# A nanobody against a Microbacterium DivIVA domain-containing protein

A surface that mixes carboxylates with hydrophobic side chains sets a binder two tasks: compensating the charges it takes out of water and fitting the nonpolar patches between them. This site on a DivIVA domain-containing protein from Microbacterium posed that problem, with aspartates and valines on helices flanked by loops. All structures and binding effects described here were computed, and none was measured.

Target sequence: MTGSGGLTAAEVAGARIPVRRLGSRYDIADVDRFLNECRATLEAWERARATATGLSAGDVATTSFGSPRGFTPGYDADAVDDLLDRIVVRLRELAG

Starting nanobody sequence: EVQLVESGGGLVQAGGSLRLSCVASGITSFNGRMAWYRQPPGNERDWVATITRGRTFYADSVKGRFTVSRDNAKNTLYLQMNSLEPEDTATYYCWDPRRQIWGQGTLVTVSS

Modelled complex:
């Protein structure tokens, strides 16, 4: 059962992303900051406001993040990428 | 040490096709996000396409004409370019956003 309106701002805000100390992972602060921008962009669409300054699908498709060094925790890169894919798809649907 | 090497560029007439390859070496996993960019002569580098674990995304200017794909066993990223136009003339680069590494580029020239 998936949401009938596609990915929502609330789903982005509530996403649980695995944290890893090894392997392919992204800096937590970088990801959190960008996902907050994604949430805000989606929320603006949901409230039927024009979003001249929000993120485009292209902005999300081209983003990159830093990687933690050593054993510093980071978000699982595959999980982040999967969430970003869903955001790209949703932004394309909204922009029409 | 990770390196990306593009190949397959060349001179082609408008309406023609080319297939670019990007071979990655020094990588233990090749299933993450990868992208193609291009730099037209005298211009900035523009995004072309992204491939992820489960999806592909394209810039509007190439949608329907270009197809990004990969062979994870060969650590190779591909860009199939069909219906080429003179505006597609550029140096094409592969990009690994996780490692923040660019390839050396391969020149594509589309003549009218």
């Amino acid at each position: 059962m998936t949401g009938s309106g596609g990915l929502t701002a609330a789903e982005v805000a509530g996403a649980r992303i695995p944290v890893r100390r090894l392997g392919s992972r992204y800096d937590i602060a970088d990801v959190d900051r960008f996902l907050n921008e994604c949430r805000a962009t989606l929320e603006a669409w949901e409230r039927a406001r024009a979003t001249a300054t929000g993120l485009s699908a292209g902005d999300v498709a081209t983003t990159s993040f830093g990687s933690p060094r050593g054993f510093t925790p980071g978000y699982d890169a595959d999980a982040v990428d999967d969430l970003l894919d869903r955001i790209v798809v949703r932004l394309r649907e909204l922009a029409g | 040490e990770v390196q990306l090497v593009e190949s397959g560029g060349g001179l082609v007439q408008a309406g023609g096709s080319l297939r670019l390859s990007c071979v990655a070496s020094g990588i233990t996993s090749f299933n993450g996000r990868m992208a193609w960019y291009r730099q037209p002569p005298g211009n900035e580098r523009d995004w072309v396409a992204t491939i992820t674990r489960g999806r592909t995304f394209y810039a509007d200017s190439v949608k329907g004409r270009f197809t990004v794909s990969r062979d994870n066993a060969k650590n190779t990223l591909y860009l199939q370019m069909n219906s080429l136009e003179p505006e597609d003339t550029a140096t094409y680069y592969c990009w690994d956003p996780r490692r923040q590494i660019w390839g050396q580029g391969t020149l594509v020239t589309v003549s009218s």

Numbering is sequential along each chain, without an antibody scheme. Mutations always refer to the binder, and each variant was built on the best design so far.

In the starting model, the binder's Arg53 and Arg98 paired with target aspartates, its Arg33 reached the target backbone, and its Phe57 lay across a helix.

## 1. Arg33Tyr + Arg55Tyr

Introduced together, Arg33Tyr + Arg55Tyr severely compromised predicted affinity. Arg33, in CDR1, had hydrogen-bonded to the backbone of target Val60 and Ala61 and rested against Asp81. Arg55, in CDR2, had lain along target Asp85 and Val89. The variant could not be placed reliably. Removing two positive charges beside an acidic surface was a plausible cause, though their shares could not be separated.

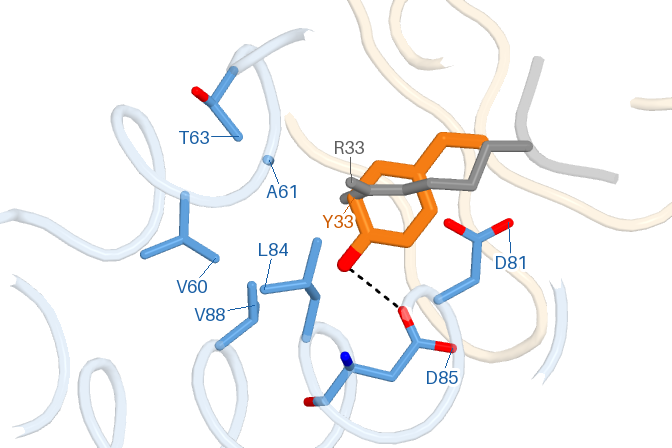
Arg33Tyr near target Val60, Ala61 and Asp81, with the old side chain gray, the new one orange and target residues blue. Here and below, any dashes link polar atoms that lie close in one sampled model; the discussion ignores those that don't recur across predictions.

## 2. Gln100Arg

The predicted effect of Gln100Arg on affinity was beneficial. In CDR3, glutamine had only grazed the target loop from Ser64 to Gly66, whereas arginine settled against Phe65. Its longer chain and flat guanidinium group probably suited the aromatic ring. This became the best design so far.

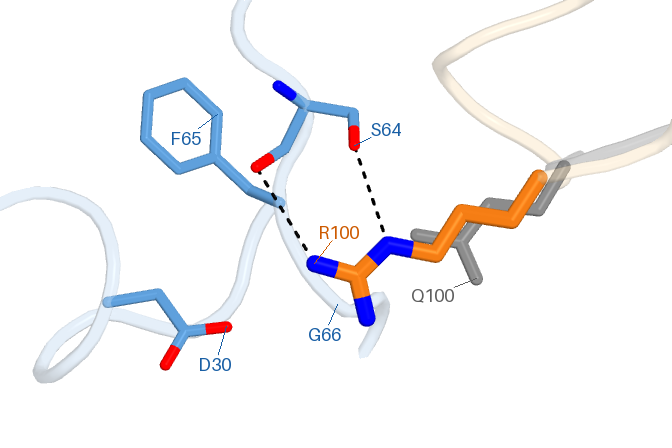
Gln100Arg beside target Ser64, Phe65 and Gly66.

## 3. Phe57Ala + Pro97Ala

With Phe57Ala + Pro97Ala, the nanobody was predicted to be a far looser binder than the best design so far. Phe57, in CDR2, had covered target Asp85, Val88 and Val89, while Pro97, in CDR3, had skimmed Thr63 to Phe65. No dependable complex emerged. I suspected the lost aromatic cover over the valines, although replacing proline could also have loosened CDR3.

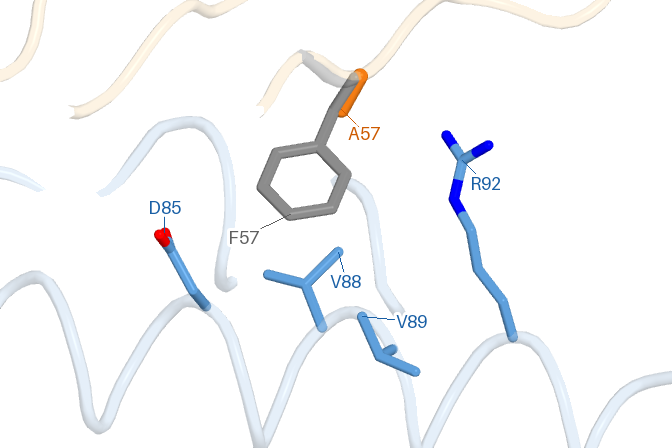
Phe57Ala near target Asp85, Val88 and Val89, overlaid on the earlier design's pose.

## 4. Thr52Asn + Phe57Ser

Against the target, Thr52Asn + Phe57Ser was predicted to perform far worse than the best design so far. Thr52, in CDR2, had nestled against target Asp85 and hydrogen-bonded to it. The new binding mode was uncertain. Asparagine offers different hydrogen-bond geometry, and serine is too small and polar to cover valines, so either mutation could have been responsible.

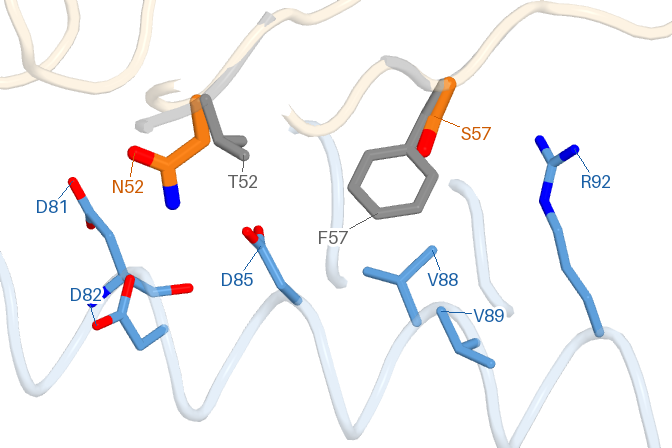
Thr52Asn + Phe57Ser near target Asp85, Val88 and Val89, overlaid on the earlier design's pose.

## 5. Arg53Lys

Carrying Arg53Lys, the nanobody was expected to bind less readily. Arg53, in CDR2, had formed salt bridges with target Asp78 and Asp82, but lysine only brushed Asp78. Since the charge was unchanged, the reach and forked shape of arginine appeared to matter for spanning these carboxylates.

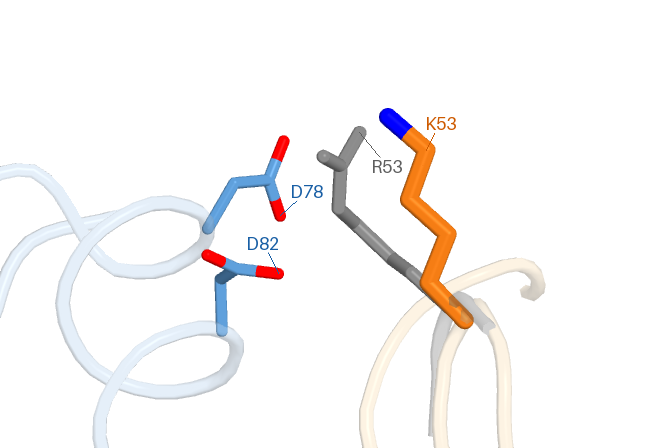
Arg53Lys beside target Asp78 and Asp82.

## 6. Arg53Ser

For Arg53Ser, predicted affinity worsened sharply, and the model gave no trustworthy placement. Serine has neither the length nor the charge to pair with target Asp78 and Asp82. Its larger penalty suggested that lysine had preserved some useful electrostatic attraction.

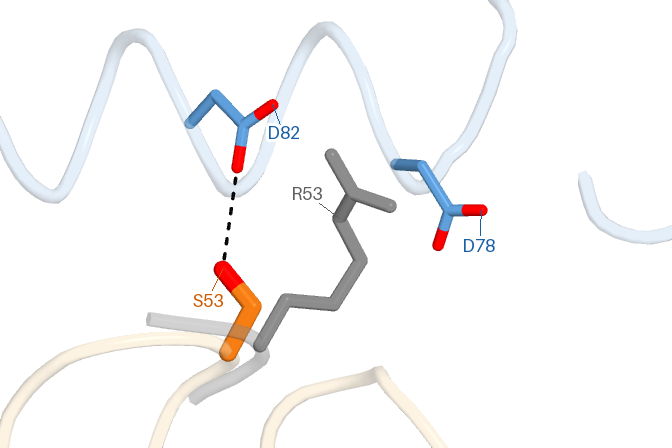
Arg53Ser beside target Asp78 and Asp82.

## 7. Tyr58Ser + Arg100Asn

Introducing Tyr58Ser + Arg100Asn greatly weakened predicted affinity. Binder residue 58 kept its backbone hydrogen bond to target Arg92, but Asn100 made no lasting contact in place of arginine's with Phe65. Elsewhere, the binder's Arg33 left target Leu84, gaining a salt bridge to Asp81 and a hydrogen bond to the Thr63 backbone, and binder Trp95 met target Ser64. These gains evidently did not compensate, though neither mutation could be blamed alone.

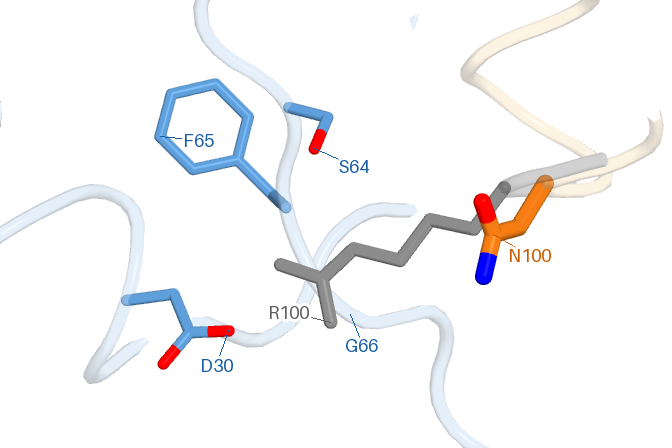
Arg100Asn beside target Ser64, Phe65 and Gly66.

## 8. Phe57Gly + Arg98Thr

The computed effect of Phe57Gly + Arg98Thr on affinity was strongly detrimental. Arg98, in CDR3, had formed salt bridges with target Asp78 and Asp81, hydrogen-bonded to Tyr26 and leaned on Tyr26 and Ala77. Threonine could hardly reproduce that network, and glycine left no side chain to cover the target valines. With both gone, the complex could not be modelled convincingly.

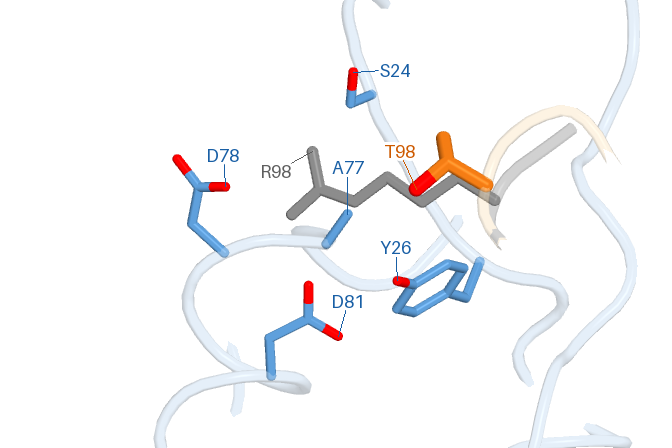
Arg98Thr near target Tyr26, Asp78 and Asp81, overlaid on the earlier design's pose.

## 9. Phe57Ile + Tyr58Glu

Phe57Ile + Tyr58Glu yielded a looser predicted binder than the best design so far. Ile57 touched target Val88 but no longer Asp85 or Val89, suggesting that a branched chain covered the helix less well than a ring. Glu58 retained the backbone bond to target Arg92, which also gained a salt bridge from binder Asp60. The binder's Arg33 shifted as in variant 7, and its Thr50 lost a hydrogen bond to the target Ala61 backbone.

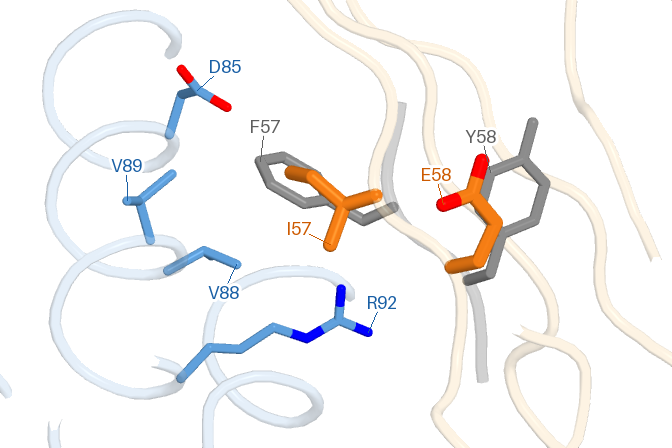
Phe57Ile + Tyr58Glu near target Val88, Val89 and Arg92.

## 10. Arg53Lys + Tyr58Phe

In the predictions, Arg53Lys + Tyr58Phe performed worse than the best design so far. Lysine again gave up the salt bridges to target Asp78 and Asp82. Phe58 kept the backbone bond to target Arg92, and binder Asp60 paired with that arginine. The outcome resembled that of Arg53Lys alone, so Tyr58Phe offered no evident rescue.

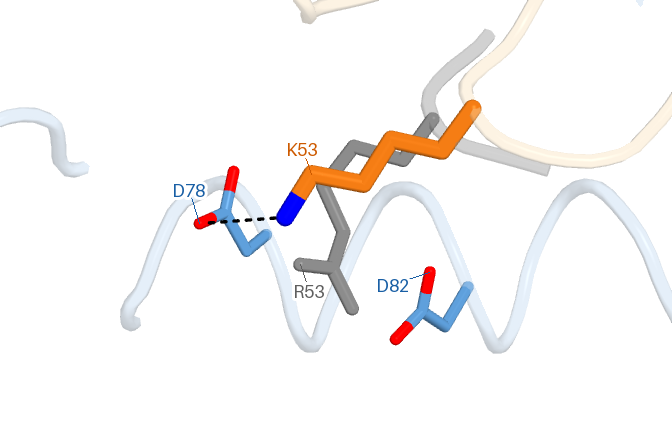
Arg53Lys beside target Asp78 and Asp82.

## 11. Arg33His

With Arg33His, the nanobody was expected to bind far less readily. Arginine had hydrogen-bonded to the target Ala61 backbone while lying against Asp81 and Leu84, and with histidine no reliable arrangement was found. This single mutation showed the position's importance. The shorter, mostly neutral imidazole probably could not reach the backbone or complement the nearby carboxylate.

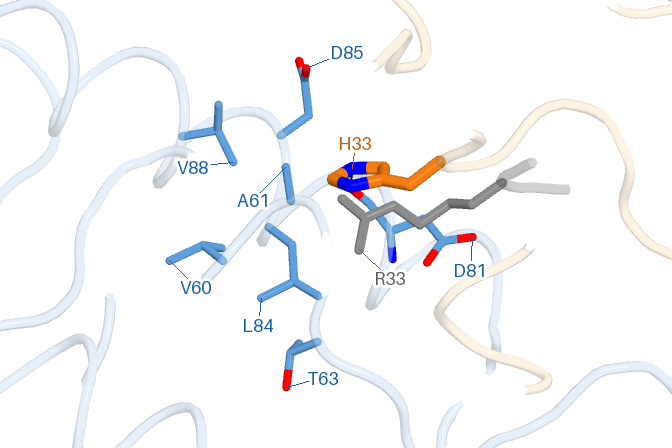
Arg33His near target Ala61, Asp81 and Leu84.

## 12. Arg53Ser + Arg55Ile

Predicted affinity fell steeply with Arg53Ser + Arg55Ile. Ser53 hydrogen-bonded to target Asp85, but the salt bridges to Asp78 and Asp82 were gone. Ile55 met target Val88 instead of Asp85 and Val89. The binder's Phe57 gained contact with target Ala61 as its Trp47 and Thr50 lost theirs, and its Arg33 left target Leu84. Arg53Ser had been very costly alone, so isoleucine's contribution remained unclear.

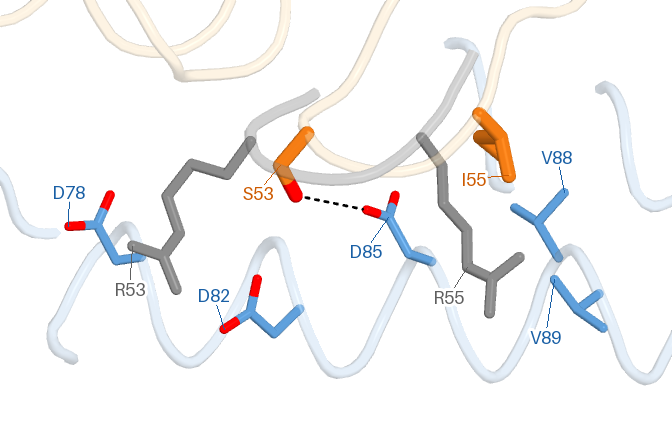
Arg53Ser + Arg55Ile near target Asp78, Asp82, Asp85 and Val88.

## 13. Arg55Tyr + Pro97Phe

Introduced into the binder, Arg55Tyr + Pro97Phe improved predicted affinity. Tyr55 kept arginine's contacts with target Asp85 and Val89. Phe97 lay against target Thr62, Thr63 and Ser64, where proline had made only glancing contact, and binder Phe57 extended its cover to target Ala61. The ring at 97 plausibly filled unused space, although neither mutation was isolated. Tolerance of Tyr55 here also pointed to Arg33Tyr as the likelier problem in variant 1. Both mutations were carried forward.

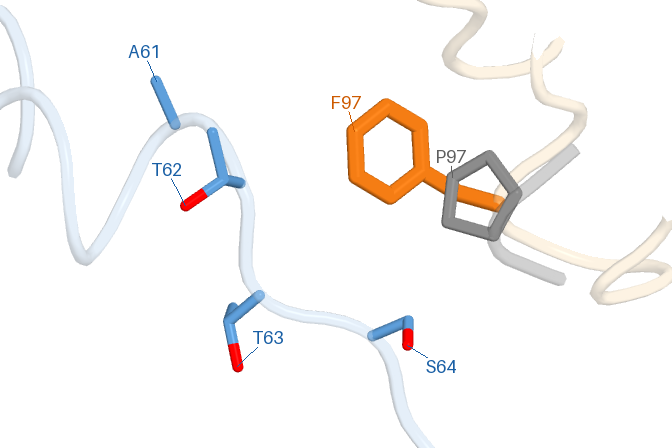
Pro97Phe beside target Thr62, Thr63 and Ser64.

## 14. Arg33Tyr + Arg100Glu

The expected effect of Arg33Tyr + Arg100Glu on affinity was severely detrimental. Arg33 had hydrogen-bonded to the backbone of target Val60 and Ala61, and Arg100 had by now added a hydrogen bond to target Ser64 to its Phe65 contact. The variant had no well-defined binding mode. Besides removing both arginines, the pair brought negative charge toward an acidic target, which probably compounded the loss.

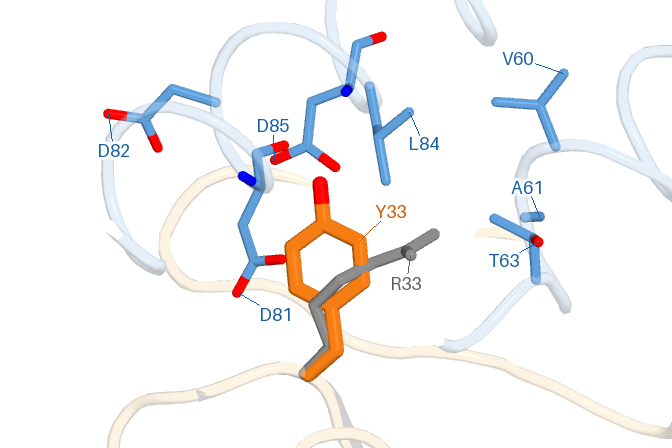
Arg33Tyr near target Val60, Ala61 and Asp81, overlaid on the earlier design's pose.

## 15. Phe57Asp + Phe97Trp

Phe57Asp + Phe97Trp made a far looser predicted binder than the best design so far, with no credible placement. Phe57 had covered target Ala61, Asp85, Val88 and Val89, a poor setting for a carboxylate that would face both nonpolar groups and a like charge. Tryptophan might also have crowded target Thr62 to Ser64, but this pairing could not reveal that.

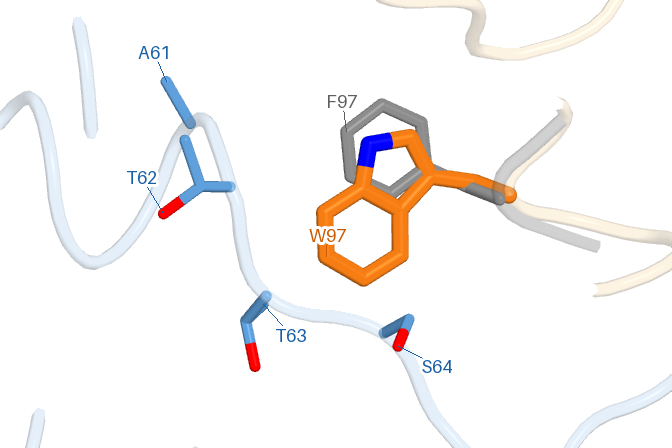
Phe97Trp near target Thr62, Thr63 and Ser64, overlaid on the earlier design's pose.

## 16. Gly32Leu

Against the target, Gly32Leu was predicted to perform about on par with the best design so far. Neither glycine nor leucine at this CDR1 position made persistent contact with the target, so the added bulk apparently had nothing to engage. The mutation was not kept.

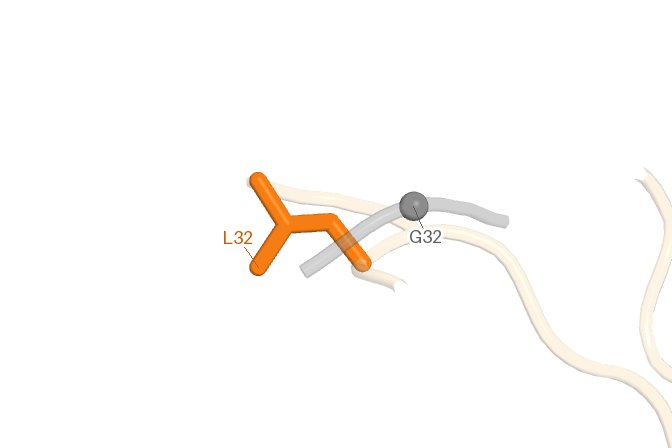
Gly32Leu, with no target residue close enough to be drawn.

## What this target wants from a binder

The best design overall was variant 13, which carried Arg55Tyr + Pro97Phe + Gln100Arg and was predicted to bind far better than the starting nanobody, with a confidently modelled interface.

Final sequence: EVQLVESGGGLVQAGGSLRLSCVASGITSFNGRMAWYRQPPGNERDWVATITRGYTFYADSVKGRFTVSRDNAKNTLYLQMNSLEPEDTATYYCWDFRRRIWGQGTLVTVSS

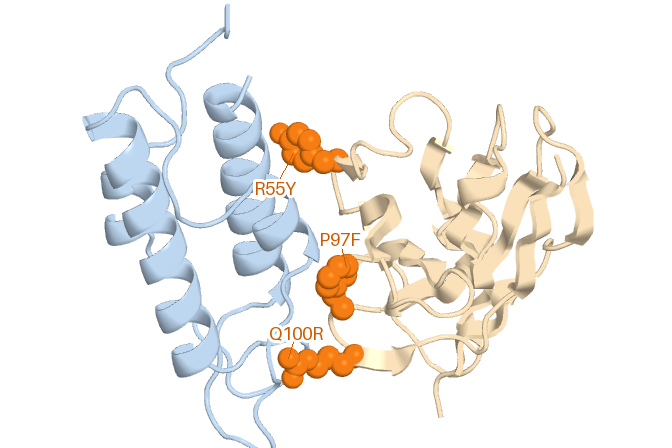
The final complex, with the target pale blue, the binder pale orange and the side chains that differ from the start as orange spheres.

The predictions favored arginine at binder position 33, reaching the target backbone at Val60 and Ala61, and at 53, bridging target Asp78 and Asp82. Single mutations supported both, and even lysine fell short at 53. Binder Arg98, paired with target Asp78 and Asp81, and Thr52, bonded to target Asp85, also looked worth keeping, though neither was changed alone.

Around that polar core, the predictions favored broad, flat side chains: binder Phe57 and Tyr55 over the target's Asp85 to Val89 stretch, Phe97 against target Thr62 to Ser64, and Arg100 against target Phe65. Every variant that replaced Phe57 fared worse, although each carried a second mutation. Binder position 58 held target Arg92 through its backbone, leaving its side-chain preference unsettled.

The computed results argued against replacing the arginines at 33 and 53, putting small or acidic residues at 57, or giving up Arg100 for asparagine or glutamate. Added bulk at 32, out of the target's reach, brought no predicted gain.